# Mutating a nanobody against a Desulfobulbaceae thioredoxin family protein

The target is a thioredoxin family protein from Desulfobulbaceae.

Target sequence: MALKLELFSSPACGKCDQVKKKLQKIADQSEGAIEFTVVNILQEMDYALKLGVLSTPAIAVNGKTAAFGLPDMEELEKILADHLTGGVE

Starting nanobody, numbered sequentially rather than by an antibody scheme: QVQLVETGGGLVQAGGSLRLSCAASGNTSRIFVMGWYRQAPGKQRELVAAITRGGRINYADSVQGRFTISRDNAKNAVYLQMNSLTPEDTAVYFCNAIARSPYDPDMLEFYWGQGTQVTVSS

This is the structural model for those sequences.
Amino acid sequence: MALKLELFSSPACGKCDQVKKKLQKIADQSEGAIEFTVVNILQEMDYALKLGVLSTPAIAVNGKTAAFGLPDMEELEKILADHLTGGVE
Amino acid sequence: QVQLVETGGGLVQAGGSLRLSCAASGNTSRIFVMGWYRQAPGKQRELVAAITRGGRINYADSVQGRFTISRDNAKNAVYLQMNSLTPEDTAVYFCNAIARSPYDPDMLEFYWGQGTQVTVSS
């Protein structure tokens, strides 16, 4: 039941490294509650297009696109709380 | 910084009950979710129960109906009442708190207790 975070990146993405470092730090301290991966859109173009990813950086949460760039902490807080507490229940 | 201290673990026979407690201290005002996780030998840490500051609750499917999480906001404490225990519940149980960082508005902080062993014998 880990929250799955995917960062869509490309070689031309000037801000992707900064976003990657912040999300990696959050995932590292979560002890497995957050599963973080980086998706290179040049290698996974069909997957990125399926999710509607048109530019980088982009973030998908549990396989659905959420936000561009650095996550708004209020959004991430809400997403994480909803994930941990079921959201739809 | 937030410190979490768990108490209440131990050895119990199958069908028995235990109540775990977790006290949070330090800069607790930024916590938005608390919960319990468990980790059995050779397994990944898994969510058992979570509760938001506003009182919304979720349980893992495997404990639904047997475990109850509750929170005392005044004491910054969470509790896990565990009933109808089985050997499959044997694990180290960790209290968890998630807070916004007081130092970097773009960061979250995960806090973990040291863990308390729960052992359920058949």

All structures and outcomes here are computed predictions, and none has been tested experimentally.

## I98Y + L108K + F110L

In the binder's CDR3, I98 rests on target L80, L108 on target L76, and F110 on target Q29, S30, I34 and L80. The backbones of L108 and F110 also hydrogen-bond to target Q29.

The predicted binding outlook is strongly negative, and the starting design remains the parent sequence. No reliable pose emerges. A charged lysine may suit this hydrophobic patch poorly, though either accompanying mutation could be responsible.

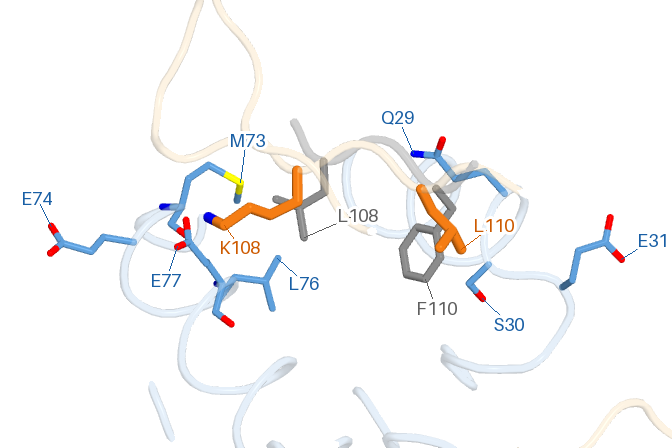
F110L and L108K overlaid on the parent pose near target Q29, S30 and L76, with old side chains gray, new ones orange and target residues blue. In every panel, a dashed line is a polar contact in that particular model; the text counts only contacts that most of the models share.

## T52D

Binder T52, in CDR2, packs against target T85.

As far as predicted binding goes, T52D is beneficial, and it enters the parent sequence. D52 keeps the contact and adds a hydrogen bond to target T85, plausibly because a carboxylate is a good acceptor. Binder R56 also gains packing on target D82. These gains apparently outweigh lost contacts between binder F32 and target A81, and between binder I98 and F110 and target L80.

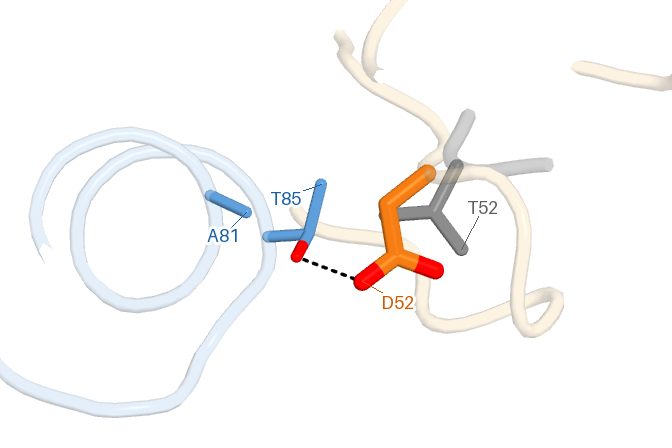
T52D beside target A81 and T85.

## D52S + N58W + P105E

Binder D52 hydrogen-bonds to target T85, while N58 touches that residue and bonds to the backbone of target L84. In CDR3, P105 only grazes target M73.

Once these mutations are made, the binder is expected to grip far more loosely than the parent sequence, which is kept. Its placement becomes uncertain. Short serine and bulky tryptophan could each disrupt a CDR2 hydrogen bond.

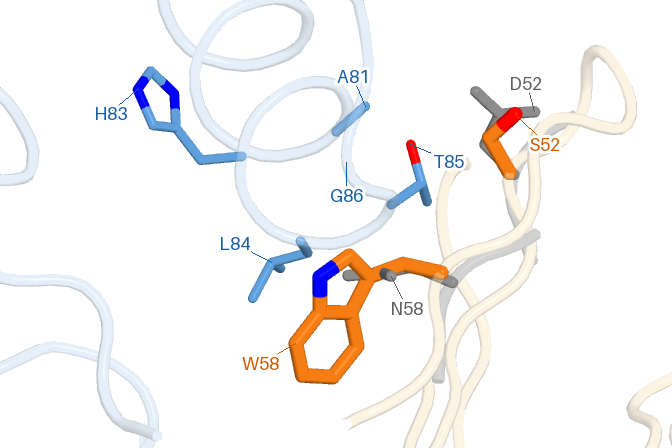
N58W and D52S near target L84 and T85.

## F32L + A50L + R56H

Binder F32, in CDR1, lies against target E77. In CDR2, A50 contacts target L84 and R56 forms a salt bridge with target D82.

The computed binding outlook is very poor, so the parent sequence stands. The variant finds no convincing pose. Histidine, shorter than arginine and mostly uncharged, probably cannot sustain the salt bridge, and leucine may crowd position 50.

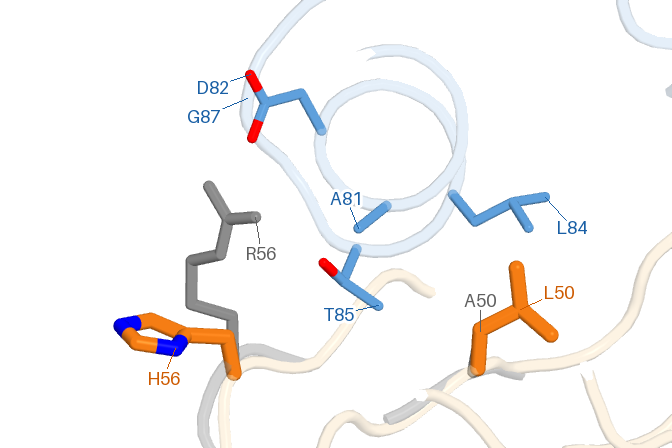
R56H and A50L superimposed on the parent pose near target D82 and L84.

## P105T + E109L

Both binder residues are marginal CDR3 contacts: P105 skims target M73, and E109 skims target Q29.

For predicted binding, the pair is beneficial, and both mutations are carried forward. The new side chains remain peripheral, but binder I98 and F110 regain target L80, while binder L108 loses a contact with target M73. The benefit may be indirect, through a resettling of the loop, and cannot be assigned to either mutation.

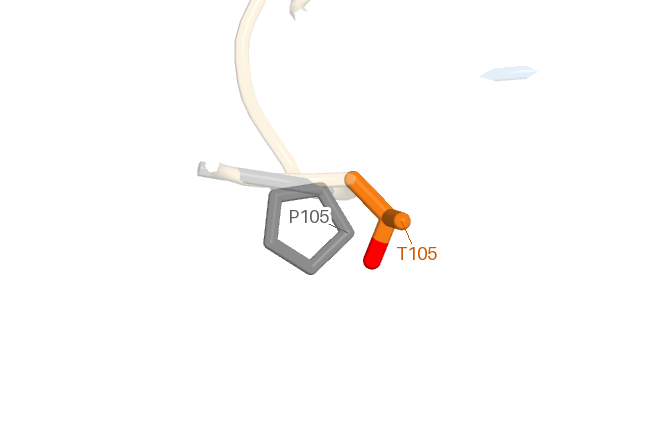
P105T, with no target residue close enough to be drawn.

## A50Q + D52T + I57T

In CDR2, binder A50 sits against target L84, D52 hydrogen-bonds to target T85, and I57 brushes T85.

With these changes, the modelled grip is much looser than that of the parent sequence, which is retained. No dependable complex forms. Threonine 52 restores a less favorable residue, and glutamine may be too large and polar beside target L84.

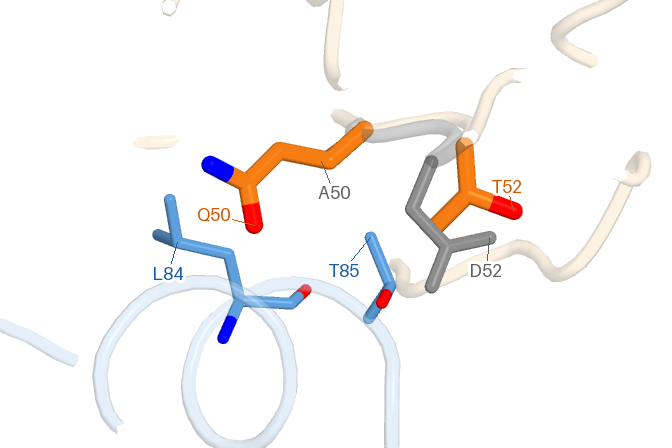
A50Q and D52T laid onto the parent pose beside target L84 and T85.

## F32H + R56P + D106Y

Binder F32 contacts target E77 and A81. Binder R56 pairs with target D82 and touches T85 and G86, while binder D106 pairs with target K22 and touches M73.

The predicted binding outlook is sharply negative, and the variant is dropped. Its docking is unresolved. Removing the binder's side of two salt bridges may be costly, and proline could also distort CDR2.

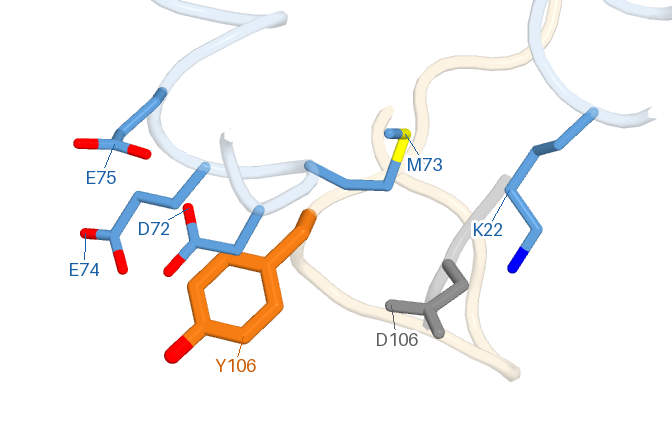
D106Y overlaid on the parent pose near target K22 and M73.

## V33L

Binder V33, in CDR1, packs against target A81.

As far as modelled binding goes, V33L is highly detrimental, so valine stays. This single mutation leaves no trustworthy pose. Both side chains are hydrophobic, which points to shape: the longer leucine may not fit against the target helix.

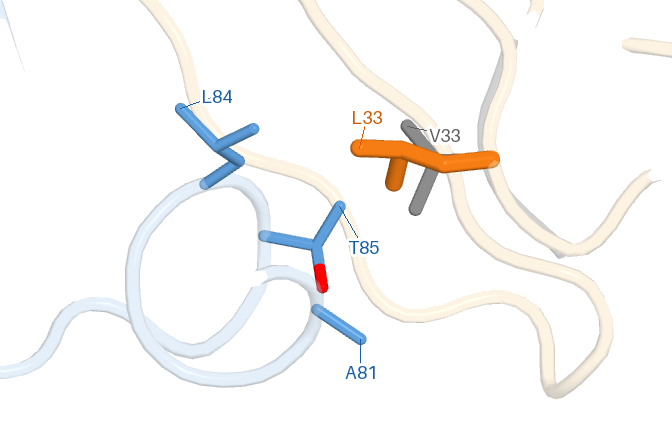
V33L near target A81, L84 and T85.

## R100Q

Binder R100, in CDR3, lies against target E77 and forms a salt bridge with it.

Once R100Q is made, the predicted grip is far looser than that of the parent sequence, which keeps arginine. The binder has no well-defined position. Glutamine can hydrogen-bond but carries no charge, so the loop in its present form may depend on the salt bridge.

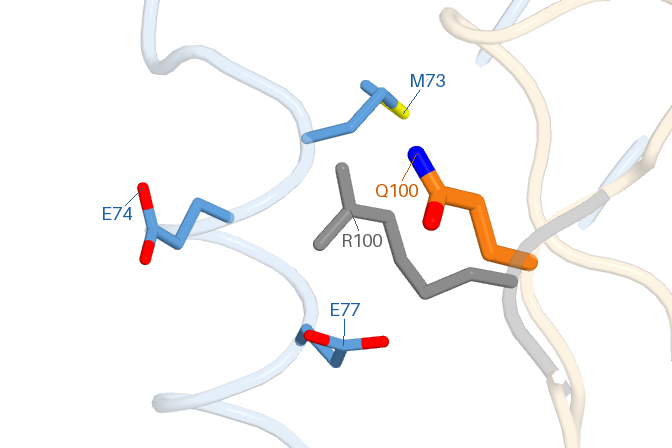
R100Q near target M73, E74 and E77.

## F32S + N58D + F110D

Binder F32 covers target E77 and A81, and N58 bonds to the backbone of target L84. Binder F110 nestles among target Q29, S30, I34 and L80, with a backbone hydrogen bond to Q29.

The computed binding outlook is strongly unfavorable, leaving the parent sequence unchanged. No credible pose is found. Two aromatic rings disappear, and a charge beside target I34 and L80 is probably expensive to bury.

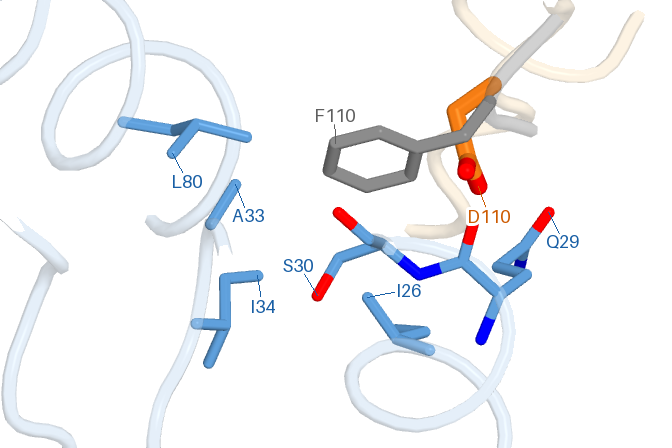
F110D superimposed on the parent pose among target Q29, S30, I34 and L80.

## I51Y

Binder I51, in CDR2, makes only glancing contact with target T85.

For predicted binding, I51Y is roughly neutral, and it is not adopted. Tyrosine stays just as peripheral, although binder L108 picks up target M73. The larger ring seems to be tolerated because this position contributes little to the interface.

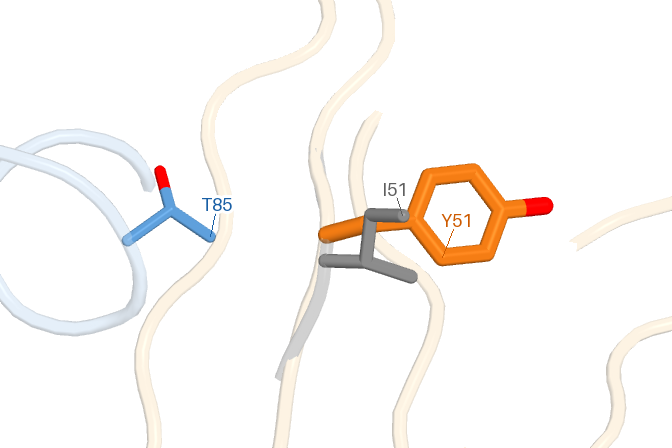
I51Y beside target T85.

## R56G + N58D

Binder R56 forms a salt bridge with target D82 and touches T85 and G86. Binder N58 contacts target T85 and the backbone of L84.

After both mutations, the binder is expected to hold on much more weakly than the parent sequence, which stands. Its orientation is left in doubt. Glycine cannot form the salt bridge, and aspartate lacks the amide that probably donates a hydrogen bond to the target backbone. Either loss could matter.

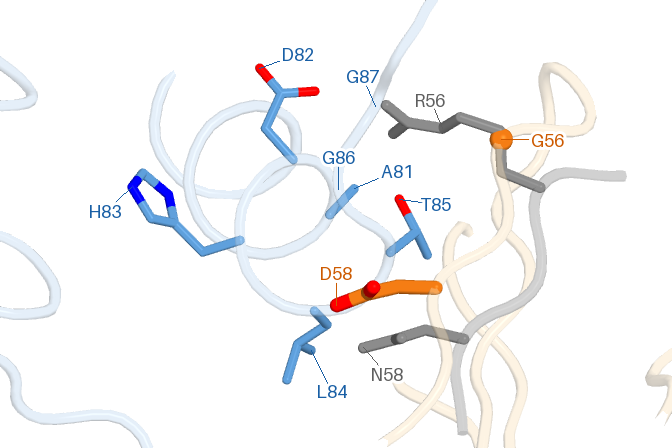
R56G and N58D near target D82, L84 and T85.

## F32R + R56H + R100Y

Binder F32 lies on target E77 and A81, while binder R56 and R100 form salt bridges with target D82 and E77, respectively.

The predicted binding outlook is very unfavorable, and the mutations are set aside. The model cannot place the binder reliably. Both acidic target residues lose their arginine partners, and a new arginine at position 32 apparently does not compensate.

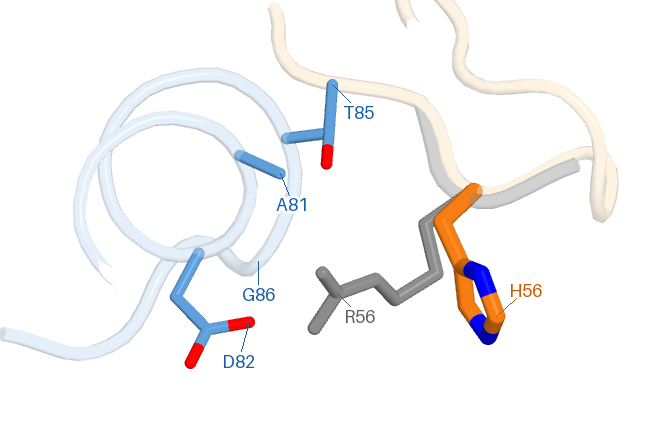
R56H laid onto the parent pose near target D82, T85 and G86.

## R100Q + D106P + L108I

In CDR3, binder R100 pairs with target E77, and D106 pairs with target K22 and touches M73. Binder L108 contacts target L76 and E77, and its backbone bonds to target Q29.

As far as predicted binding goes, this combination is highly beneficial, and it becomes the parent sequence. Q100 hydrogen-bonds to target E77 and packs on M73, while P106 only brushes target I26 and Q29. I108 keeps the backbone bond and contacts target I26, L76 and L80. Binder M107 gains target L70, M73 and L76 but leaves I26, and binder I98 and F110 lose their packing on target L80.

R100Q alone was predicted to be very harmful, so context matters. Proline and isoleucine may reshape the loop so that broader hydrophobic packing outweighs the two lost salt bridges, though their separate roles are untested.

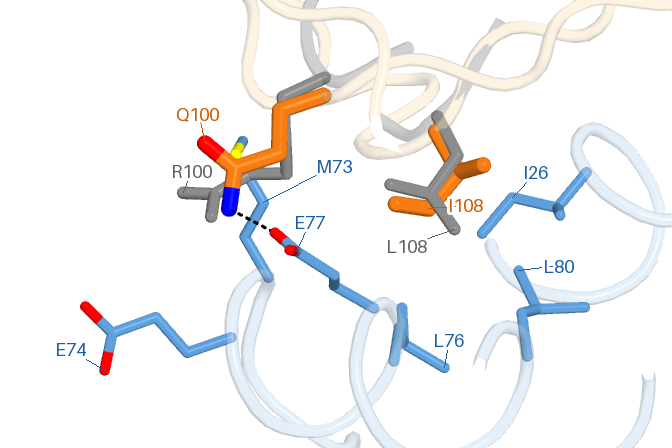
L108I and R100Q among target I26, M73, L76, E77 and L80.

## D52S + I108L + L109E

Binder D52 hydrogen-bonds to target T85. Binder I108 contacts target I26, L76 and L80 and bonds through its backbone to Q29, which binder L109 only grazes.

Once these mutations are made, the modelled grip is far looser than that of the parent sequence, which is kept. No pose is well supported. Two mutations undo parts of earlier gains, and serine may weaken the bond to target T85.

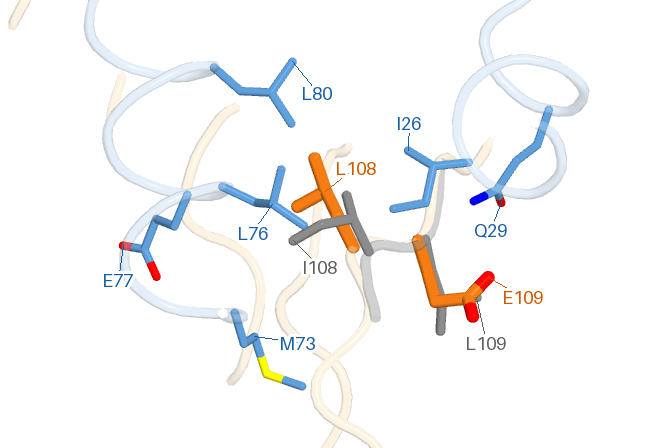
I108L and L109E overlaid on the parent pose near target I26, Q29, L76 and L80.

## I98L + L109R

In CDR3, binder I98 lightly touches target L80 and L84, and L109 skims target Q29.

The computed binding outlook is strongly negative, so neither mutation is retained. L98 packs on target L80, and R109 remains peripheral. Binder V33, P102 and P106 gain contacts with target T85, M73 and K25, respectively, while binder R45, A50 and M107 lose target E31, L84 and L70. These mixed changes do not clearly explain so large a drop.

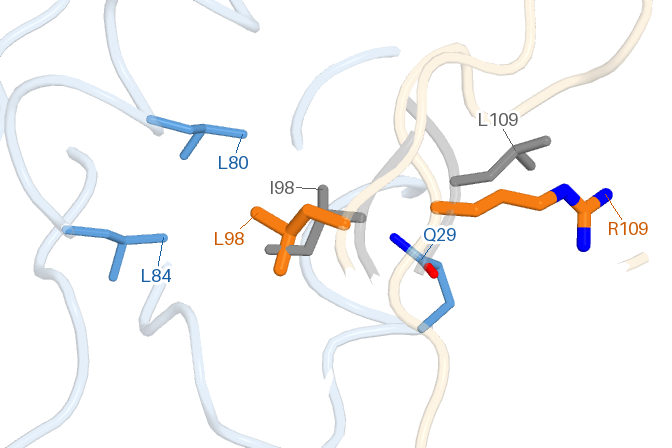
I98L and L109R near target Q29, L80 and L84.

## The resulting design and what the target favors

The best design carries T52D + R100Q + P105T + D106P + L108I + E109L. It has a confidently modelled interface and is predicted to bind far better than the starting nanobody.

Final sequence: QVQLVETGGGLVQAGGSLRLSCAASGNTSRIFVMGWYRQAPGKQRELVAAIDRGGRINYADSVQGRFTISRDNAKNAVYLQMNSLTPEDTAVYFCNAIAQSPYDTPMILFYWGQGTQVTVSS

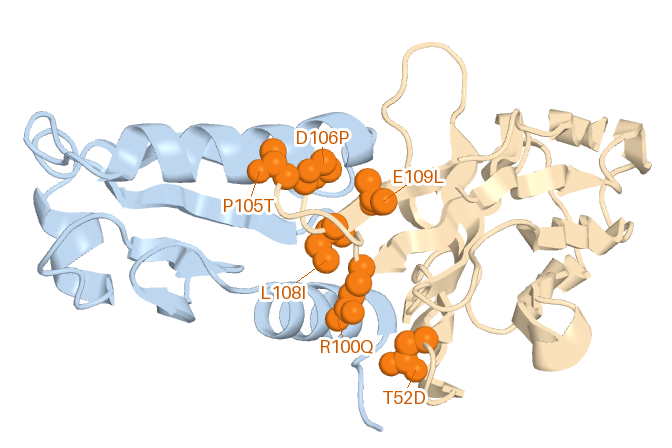
The final complex, with the target pale blue, the binder pale orange and side chains that differ from the start as orange spheres.

The predictions favor hydrophobic CDR3 side chains on the target's helices: M107 against target L70, M73 and L76, I108 against target I26, L76 and L80, and F110 against target I34. The backbones of binder I108 and F110 hydrogen-bond with target Q29, as does framework residue W112. Binder Y37 and R45 add packing on target A33 and E31.

Around this patch, they favor polar partners: binder D52 for target T85, N58 for the target L84 backbone, R56 for target D82, R53 and Q100 for target E77, and D104 for target K22. Compact V33 and A50 appear to suit target A81 and L84, with aromatic F32 covering target E77 and L80.

The predictions argue against leucine at binder position 33 and against glutamine at 100 without the accompanying loop changes. Charge at 108 or 110, bulk at 50, and replacement of F32, R56 or N58 also look unfavorable, although these were tested only in combinations.